Designing a minibinder against a Comamonas HIT family protein

The target is a protein from the bacterium Comamonas, a member of the histidine triad (HIT) family of nucleotide-binding proteins.

Target sequence, possibly one domain of the protein: MVNDCIFCQIINGKSPAHILWEDENHMAFLSIFPNTPGFSVVVTKEHLPSYVVDLDDVRFANLFLAARKVCKMIDLGVDDVARTGIIAEGYGVDHAHIKLFPMHQTPKSWAQIKSNNNKVFSKYEGYISSHDGPRASDLELQLMAKKIKGI

Starting binder, 63 residues long: PYRTEATVNLPPAEIDRLVDRRHELVDMPGSAQDPELKAEYKRIEERLSAAGILPSYALGQPR

Co-folded model of the target and the binder:
Amino acid sequence: MVNDCIFCQIINGKSPAHILWEDENHMAFLSIFPNTPGFSVVVTKEHLPSYVVDLDDVRFANLFLAARKVCKMIDLGVDDVARTGIIAEGYGVDHAHIKLFPMHQTPKSWAQIKSNNNKVFSKYEGYISSHDGPRASDLELQLMAKKIKGI
Amino acid sequence: PYRTEATVNLPPAEIDRLVDRRHELVDMPGSAQDPELKAEYKRIEERLSAAGILPSYALGQPR
């Protein structure tokens, strides 16, 4: 338990929250700084480091299963939401969590929705986006693939 | 309407059935894309709310 961690304070009842769901190892609550109505977080009750990719297999899997349940609650409970986005980045609060983004005014059946935004990030600016950037050259792609593969 | 203390008494067995069905709908693939199932979920939430039941799952209860 870390006294300076806002998620630990919420879990222990020392700070208020609008709790959506809870199980033995996880808690879900609304963000108080939503960038869309219903923006939520699912946190581990244990104070774990924020980079969820480094969690052991069981903790990683269970956190994502918890997030899936809460996404379904949002999708069922919010009239104009058919799907909820799942985001894990961890640079806001150093406590393992997943952010849930209700996608408002989305169709119940799949339909393509494209962004007009093609911004390219040269650095992390405090948020993740799923939009497409401009097409890259094959040479640029080959060079990056070699770096990632270690060749 | 308002979310308040219980304004309707439901039999405990009916509360249990509604809670169980709510959990089932959450776990059911495609439920949020079926307008009838989505409407059913909303009706269940309204009834449980009128009975004073919070929308959160109970800890440790598999469904």
């Amino acid at each position: 338990m870390v006294n300076d961690c806002i998620f630990c304070q919420i879990i222990n009842g020392k700070s208020p929250a609008h709790i959506l769901w809870e199980d033995e190892n996880h808690m879900a609550f609304l963000s108080i700084f939503p960038n869309t109505p219903g923006f939520s977080v699912v946190v581990t009750k244990e104070h774990l480091p924020s980079y969820v990719v480094d969690l052991d297999d069981v903790r990683f899997a269970n956190l994502f299963l918890a997030a899936r349940k809460v996404c379904k609650m949002i999708d069922l409970g919010v009239d104009d939401v058919a799907r909820t986005g799942i985001i894990a980045e961890g640079y806001g609060v150093d406590h393992a969590h997943i952010k849930l983004f209700p996608m408002h005014q989305t169709p119940k059946s799949w339909a393509q929705i494209k962004s007009n935004n093609n911004k390219v990030f040269s650095k992390y600016e405090g948020y993740i986006s799923s939009h497409d950037g401009p097409r890259a050259s094959d040479l640029e792609l080959q060079l990056m693939a070699k770096k990632i593969k270690g060749i | 309407p308002y979310r308040t203390e219980a304004t309707v008494n439901l039999p405990p067995a009916e509360i249990d059935r509604l809670v169980d069905r709510r959990h089932e709908l959450v776990d059911m693939p495609g439920s949020a894309q079926d307008p009838e199932l989505k409407a059913e979920y909303k009706r269940i939430e309204e009834r449980l709310s009128a009975a004073g039941i919070l929308p959160s799952y109970a800890l440790g209860q598999p469904r």

The site centers on a target helix bearing K69, K72, M73, D75, L76 and G77, and the loop after it, V78 to R83. Nearby lie the stretch from I19 to D23 and a loop containing K108. Every structure and outcome here is computed, so what is said about binding is prediction, not measurement.

Changes always refer to the binder. Each trial is compared with the current lead, initially the starting design, and its changes carry forward only if it takes the lead.

1. P35V, K38H and K42E, all in helix 2, give a poorer predicted binder. In the lead, P35 rests on target K108, K38 hydrogen bonds to the target backbone at D75, V78, D79 and V81, and K42 forms a salt bridge with target D79. The variant cannot be placed reliably. Histidine probably lacks lysine's reach, and glutamate could repel D79.

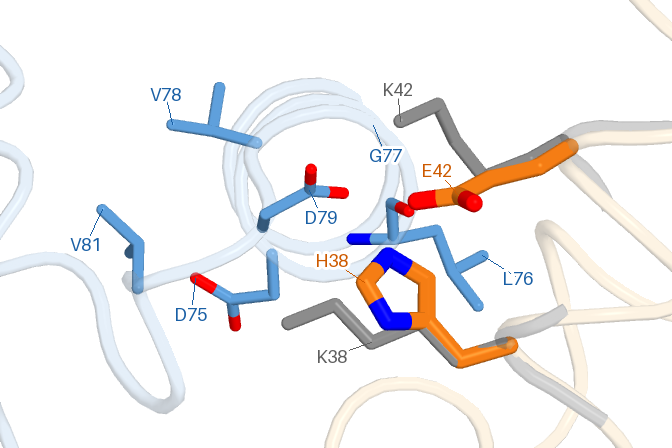
K38H and K42E near target D75 to D79 and V81, with the variant laid onto the earlier pose, old side chains in gray, new ones in orange and target residues in blue. Only one of the repeated predictions is pictured each time, with dashes for its possible hydrogen bonds; the text follows the consensus of the predictions, so the two can differ.

2. With V26L, L54D and S56R, the predicted effect is positive, and this becomes the current lead. In helix 1, L26 keeps valine's contacts with target K69, M73 and L76, and packs against K72 in place of a backbone hydrogen bond. In helix 3, serine only grazed the target, whereas R56 lies against its I19 and L20. Loop position 54 makes no lasting contact either way. Longer side chains plausibly fill the interface better.

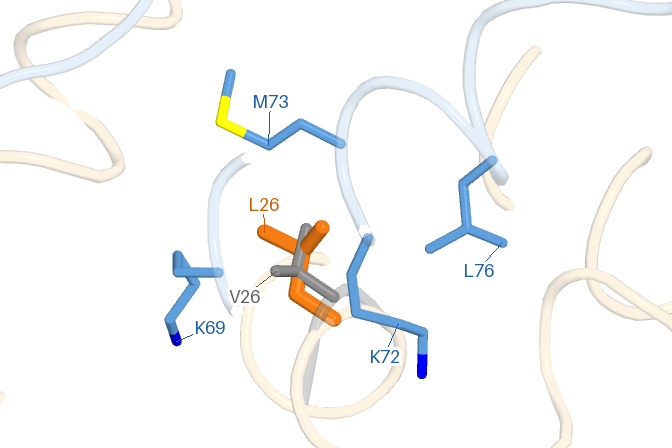
V26L beside target K69, K72, M73 and L76.

3. A32G and Q33Y, in the loop before helix 2, make the modelled interaction stronger, and both are kept. Glycine gives up alanine's packing on target D75 and L76. Glutamine touched target K108 and hydrogen bonded to the A82 backbone; tyrosine spreads across A82, R83, K108 and S109 and hydrogen bonds to R83. Binder S31 also settles onto L76, while D27 loses its salt bridge to K69. The broad ring may be the gain, with glycine giving the loop room to adjust.

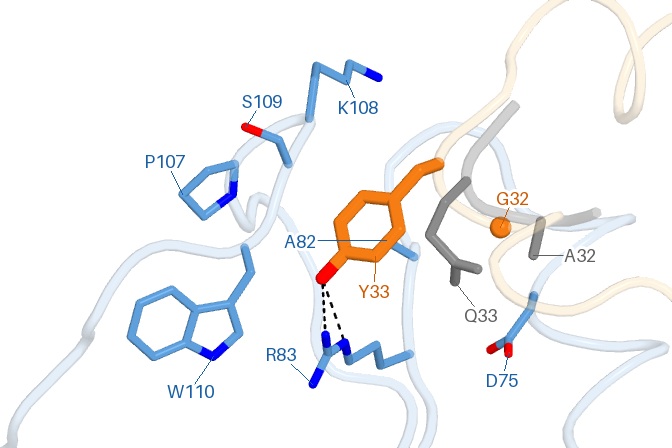
Q33Y and A32G with target D75, A82, R83 and P107 to W110.

4. The combination R22W, L26T, G32V and Y33L is computed to be highly unfavorable. No dependable pose emerges. R22, in helix 1, only brushed target M73, so likelier causes are polar threonine on the hydrophobic M73 and L76 patch, valine crowding the loop, or loss of the tyrosine ring.

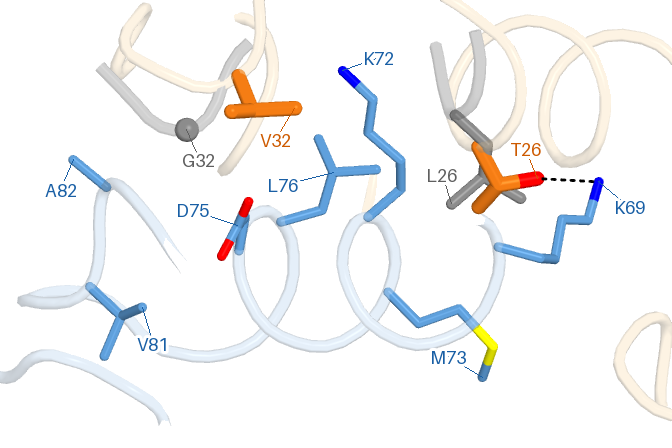
L26T and G32V near target K72, M73, D75, L76 and A82.

5. K38A, K42R and R56A yield a much poorer predicted binder. Its position on the target is uncertain. Arginine preserves the charge at 42, but the alanines remove K38's backbone hydrogen bonds and R56's reach toward target I19 to W21. K38 probably caps the end of the target helix, where exposed carbonyl oxygens welcome a positive charge.

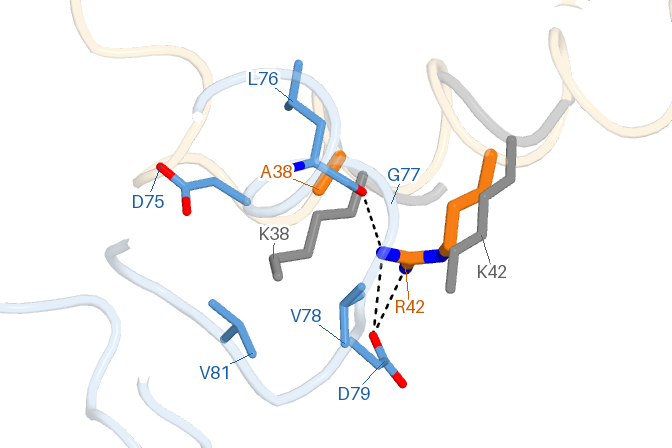
K38A and K42R beside target D75 to D79 and V81.

6. The predicted effect of L25M, L37D, K42F and R63A is negative. M25, in helix 1, packs more closely on target L76, D37 in helix 2 skims it as leucine did, and the final residue stays clear of the target. F42 loses lysine's contact with target G77 and its salt bridge to D79, the most evident cost.

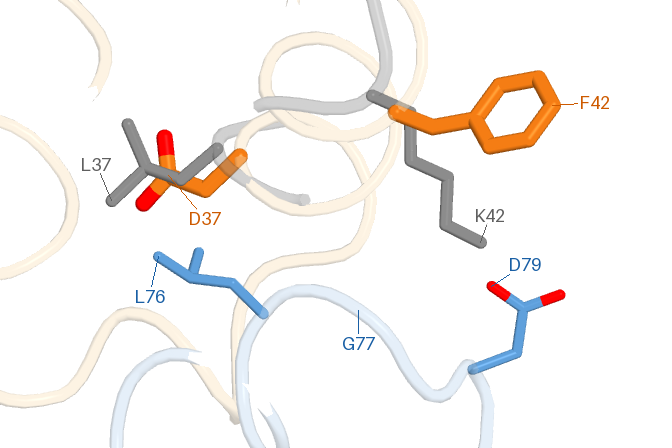
K42F and L37D near target L76, G77 and D79.

7. Y33Q, R56A, Y57F and G60A weaken the modelled interaction. Glutamine still reaches target A82 and K108, but not R83 or S109. Along helix 3, A56 loses arginine's hydrogen bond to the target I19 backbone, F57 loosens from target E22, and A60 loses glycine's faint touch on D23. Both flanks thin out, so the cause may be shared.

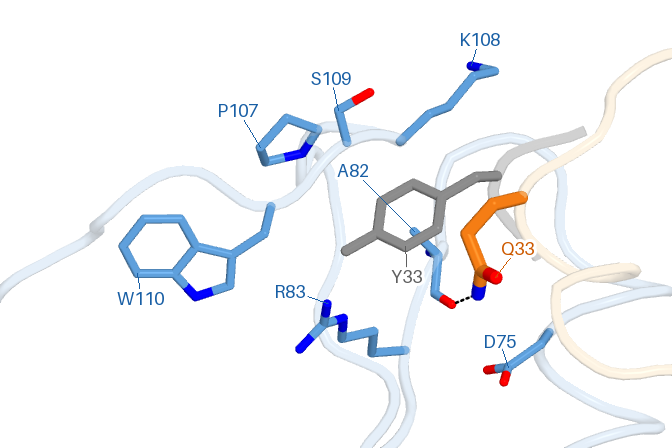
Y33Q with target D75, A82, R83 and P107 to W110.

8. For L25E and R56K, the predicted effect is strongly negative. The model finds no convincing placement. Glutamate puts a charge near hydrophobic target L76, while lysine keeps arginine's charge but lacks its flat hydrogen-bonding head. Either could be responsible.

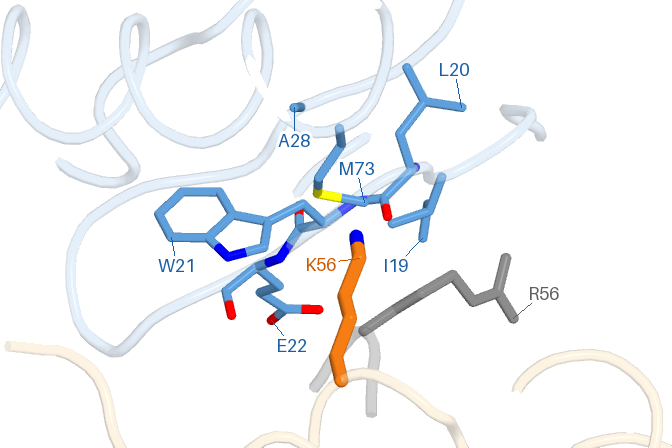
R56K near target I19 to E22, A28 and M73, with the variant laid onto the earlier pose.

9. L26V, G32A, Y33Q and R56S, all returns to starting residues, are computed to be very unfavorable. A32 regains its packing on target D75 and L76, but V26 no longer packs on M73 or L76, Q33 lets go of R83 and S109, and S56 hardly meets I19 to W21. Binder D27 recovers its salt bridge to K69, apparently too little to compensate.

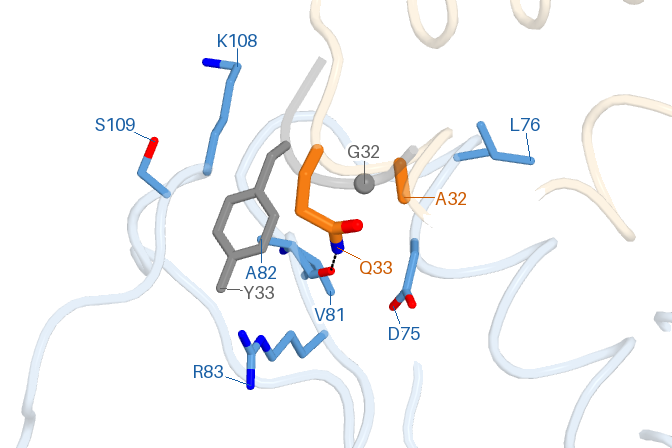
Y33Q and G32A near target D75, L76, A82, R83, K108 and S109.

10. G30N with Y33Q makes a poorer predicted binder. Loop position 30 merely grazes target K72 before and after, while Q33 retains only the contact with K108. Binder Y57 also slips off target E22. Losing the tyrosine at 33 is the more plausible explanation.

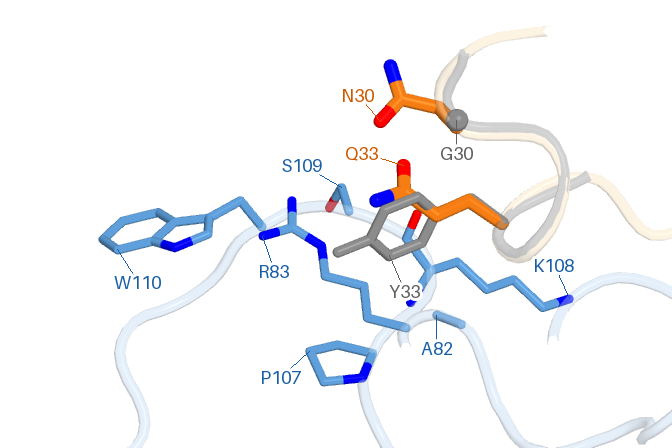
Y33Q and G30N with target A82, R83 and P107 to W110.

11. With A6P, R22Q, G30N and A58Y, the modelled interaction gets stronger, and this is the new lead. P6 in the opening loop, Q22 in helix 1 and Y58 in helix 3 make no lasting target contact, and N30 only brushes target K72 and R83. The gains appear elsewhere: binder H23 hydrogen bonds to target K69, R56 forms a salt bridge with E22, and L59 makes a backbone hydrogen bond to W21. Meanwhile L26 leaves K69 and R56 leaves L20. The changes may subtly reposition the binder, but their own contacts do not explain the result.

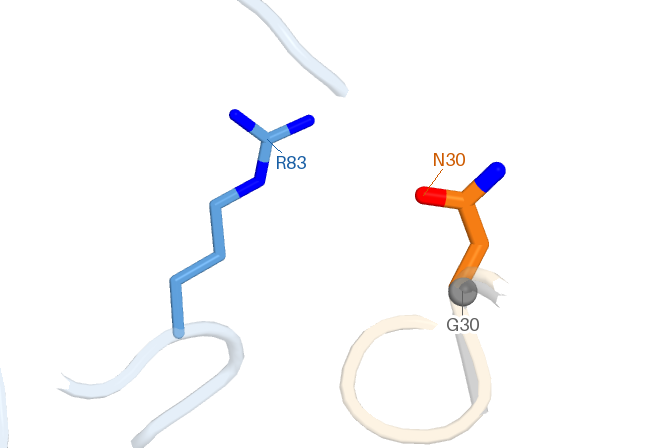
G30N beside target R83.

12. H23Y, M28W, N30Y and L59K produce a far poorer predicted binder. Y23 loses the hydrogen bond to target K69. In the loop, W28 keeps the backbone hydrogen bond to K72, and Y30 scarcely touches the target. K59 gives up leucine's contacts with target W21 and M73, and R56 detaches from I19 and E22. A charge at hydrophobic position 59 may unseat helix 3.

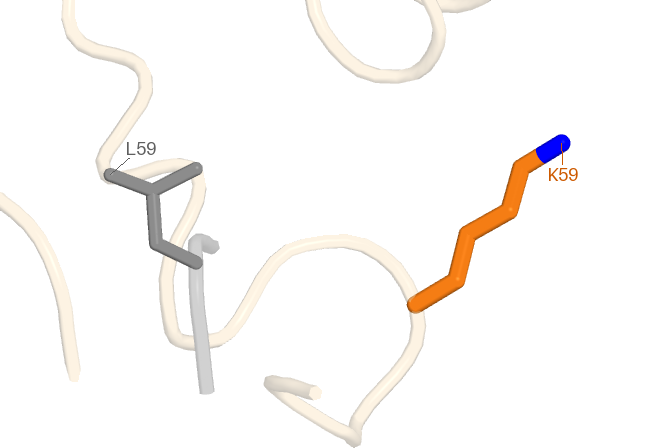
L59K, with the old binder laid onto the new pose and no target residue close enough to draw.

13. L25V, K38R and L59Y have a large negative predicted effect. No trustworthy pose is found. L25 had little contact with target L76, but arginine may fit poorly among the backbone oxygens that held K38, and tyrosine may be too bulky against target M73.

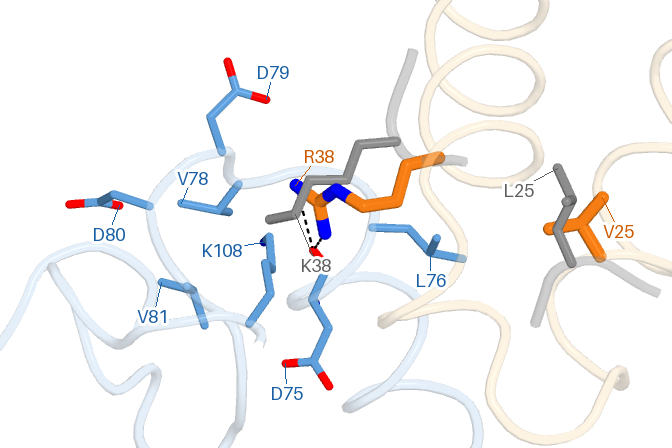
K38R and L25V near target D75, L76, V78 to V81 and K108.

14. V8E and E46R leave predicted binding essentially unchanged, and the lead stays. Neither position, in the opening loop and helix 2 respectively, holds a target contact before or after, which likely explains why new charges are tolerated.

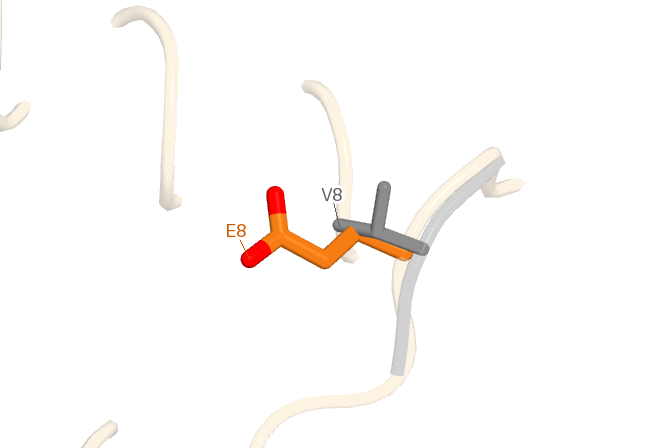
V8E, with no target residue close enough to draw.

15. Under L26V, Y33Q, I53L and R56S, the modelled interaction gets much weaker. Loop position 53 stays off the target. V26 loses target M73 and L76, Q33 holds only K108, and S56 gives up I19 and E22. As in trial 9, shortening these side chains together seems to loosen the whole interface.

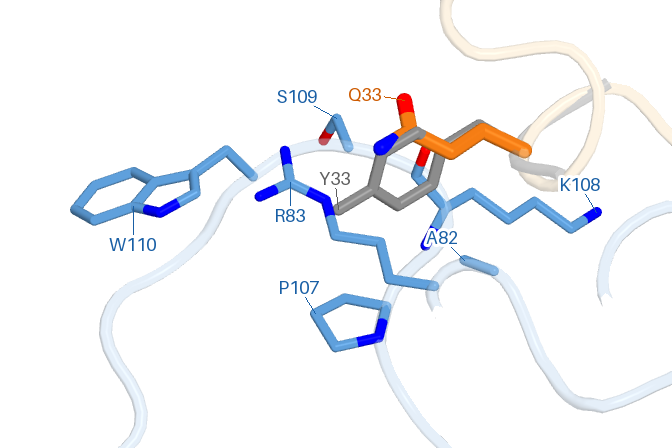
Y33Q with target A82, R83 and P107 to W110.

16. V8R, G32D and R56A are computed to be strongly unfavorable. R8 makes no lasting contact. D32 gains a salt bridge to target K72 but sits close to negatively charged D75. A56 keeps a backbone hydrogen bond to target E22 and loses the salt bridge, and binder H23 separates from K69. Charge repulsion and the missing arginine could both contribute.

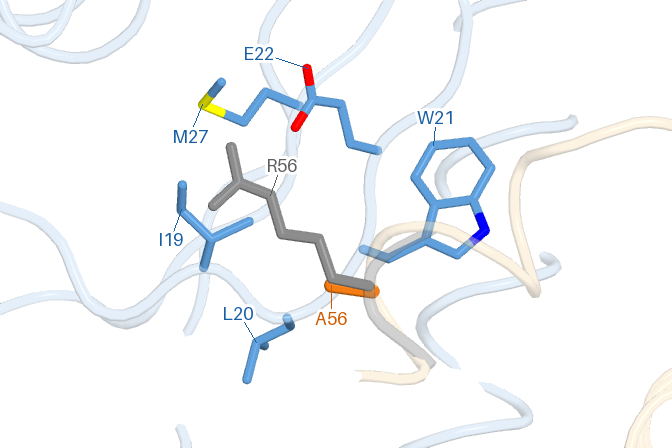
R56A beside target I19 to E22 and M27.

The best design is that of trial 11, which carries A6P, R22Q, V26L, G30N, A32G, Q33Y, L54D, S56R and A58Y. It is a far better predicted binder than the start, with a confidently modelled interface.

Final sequence: PYRTEPTVNLPPAEIDRLVDRQHELLDMPNSGYDPELKAEYKRIEERLSAAGIDPRYYLGQPR

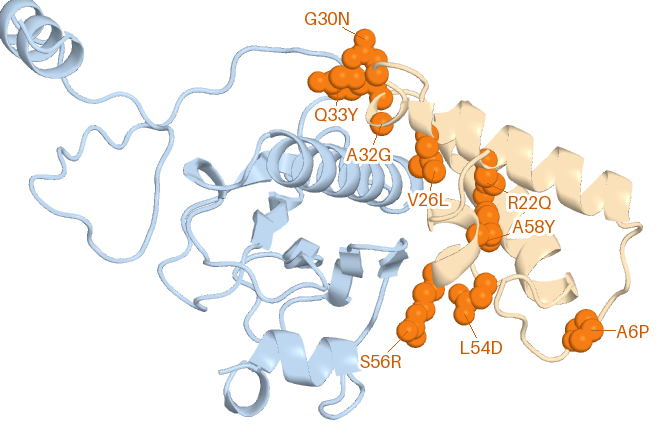
The final complex, with the target in pale blue, the binder in pale orange and side chains that differ from the start as orange spheres.

What does this target want? Since changes always came in groups, each preference is an inference. At the center, the predictions favor leucine at binder position 26 against target M73 and L76, lysine at 38 for the backbone at the helix end, and lysine at 42 for D79. Binder Y41 adds packing on L76 and G77, while H23 hydrogen bonds to K69, and S31 and the M28 backbone to K72.

On one flank, the predictions favor tyrosine at 33, spanning target A82, R83, K108 and S109, with glycine before it. On the other, they favor arginine at 56, pairing with target E22, supported by Y57 and by leucine at 59 against M73.

They disfavor designs that replace K38 or R56, even with another positive residue, shrink 26 or 33, put a charged or bulky side chain at 59, or bring an acid close to target D75 or D79.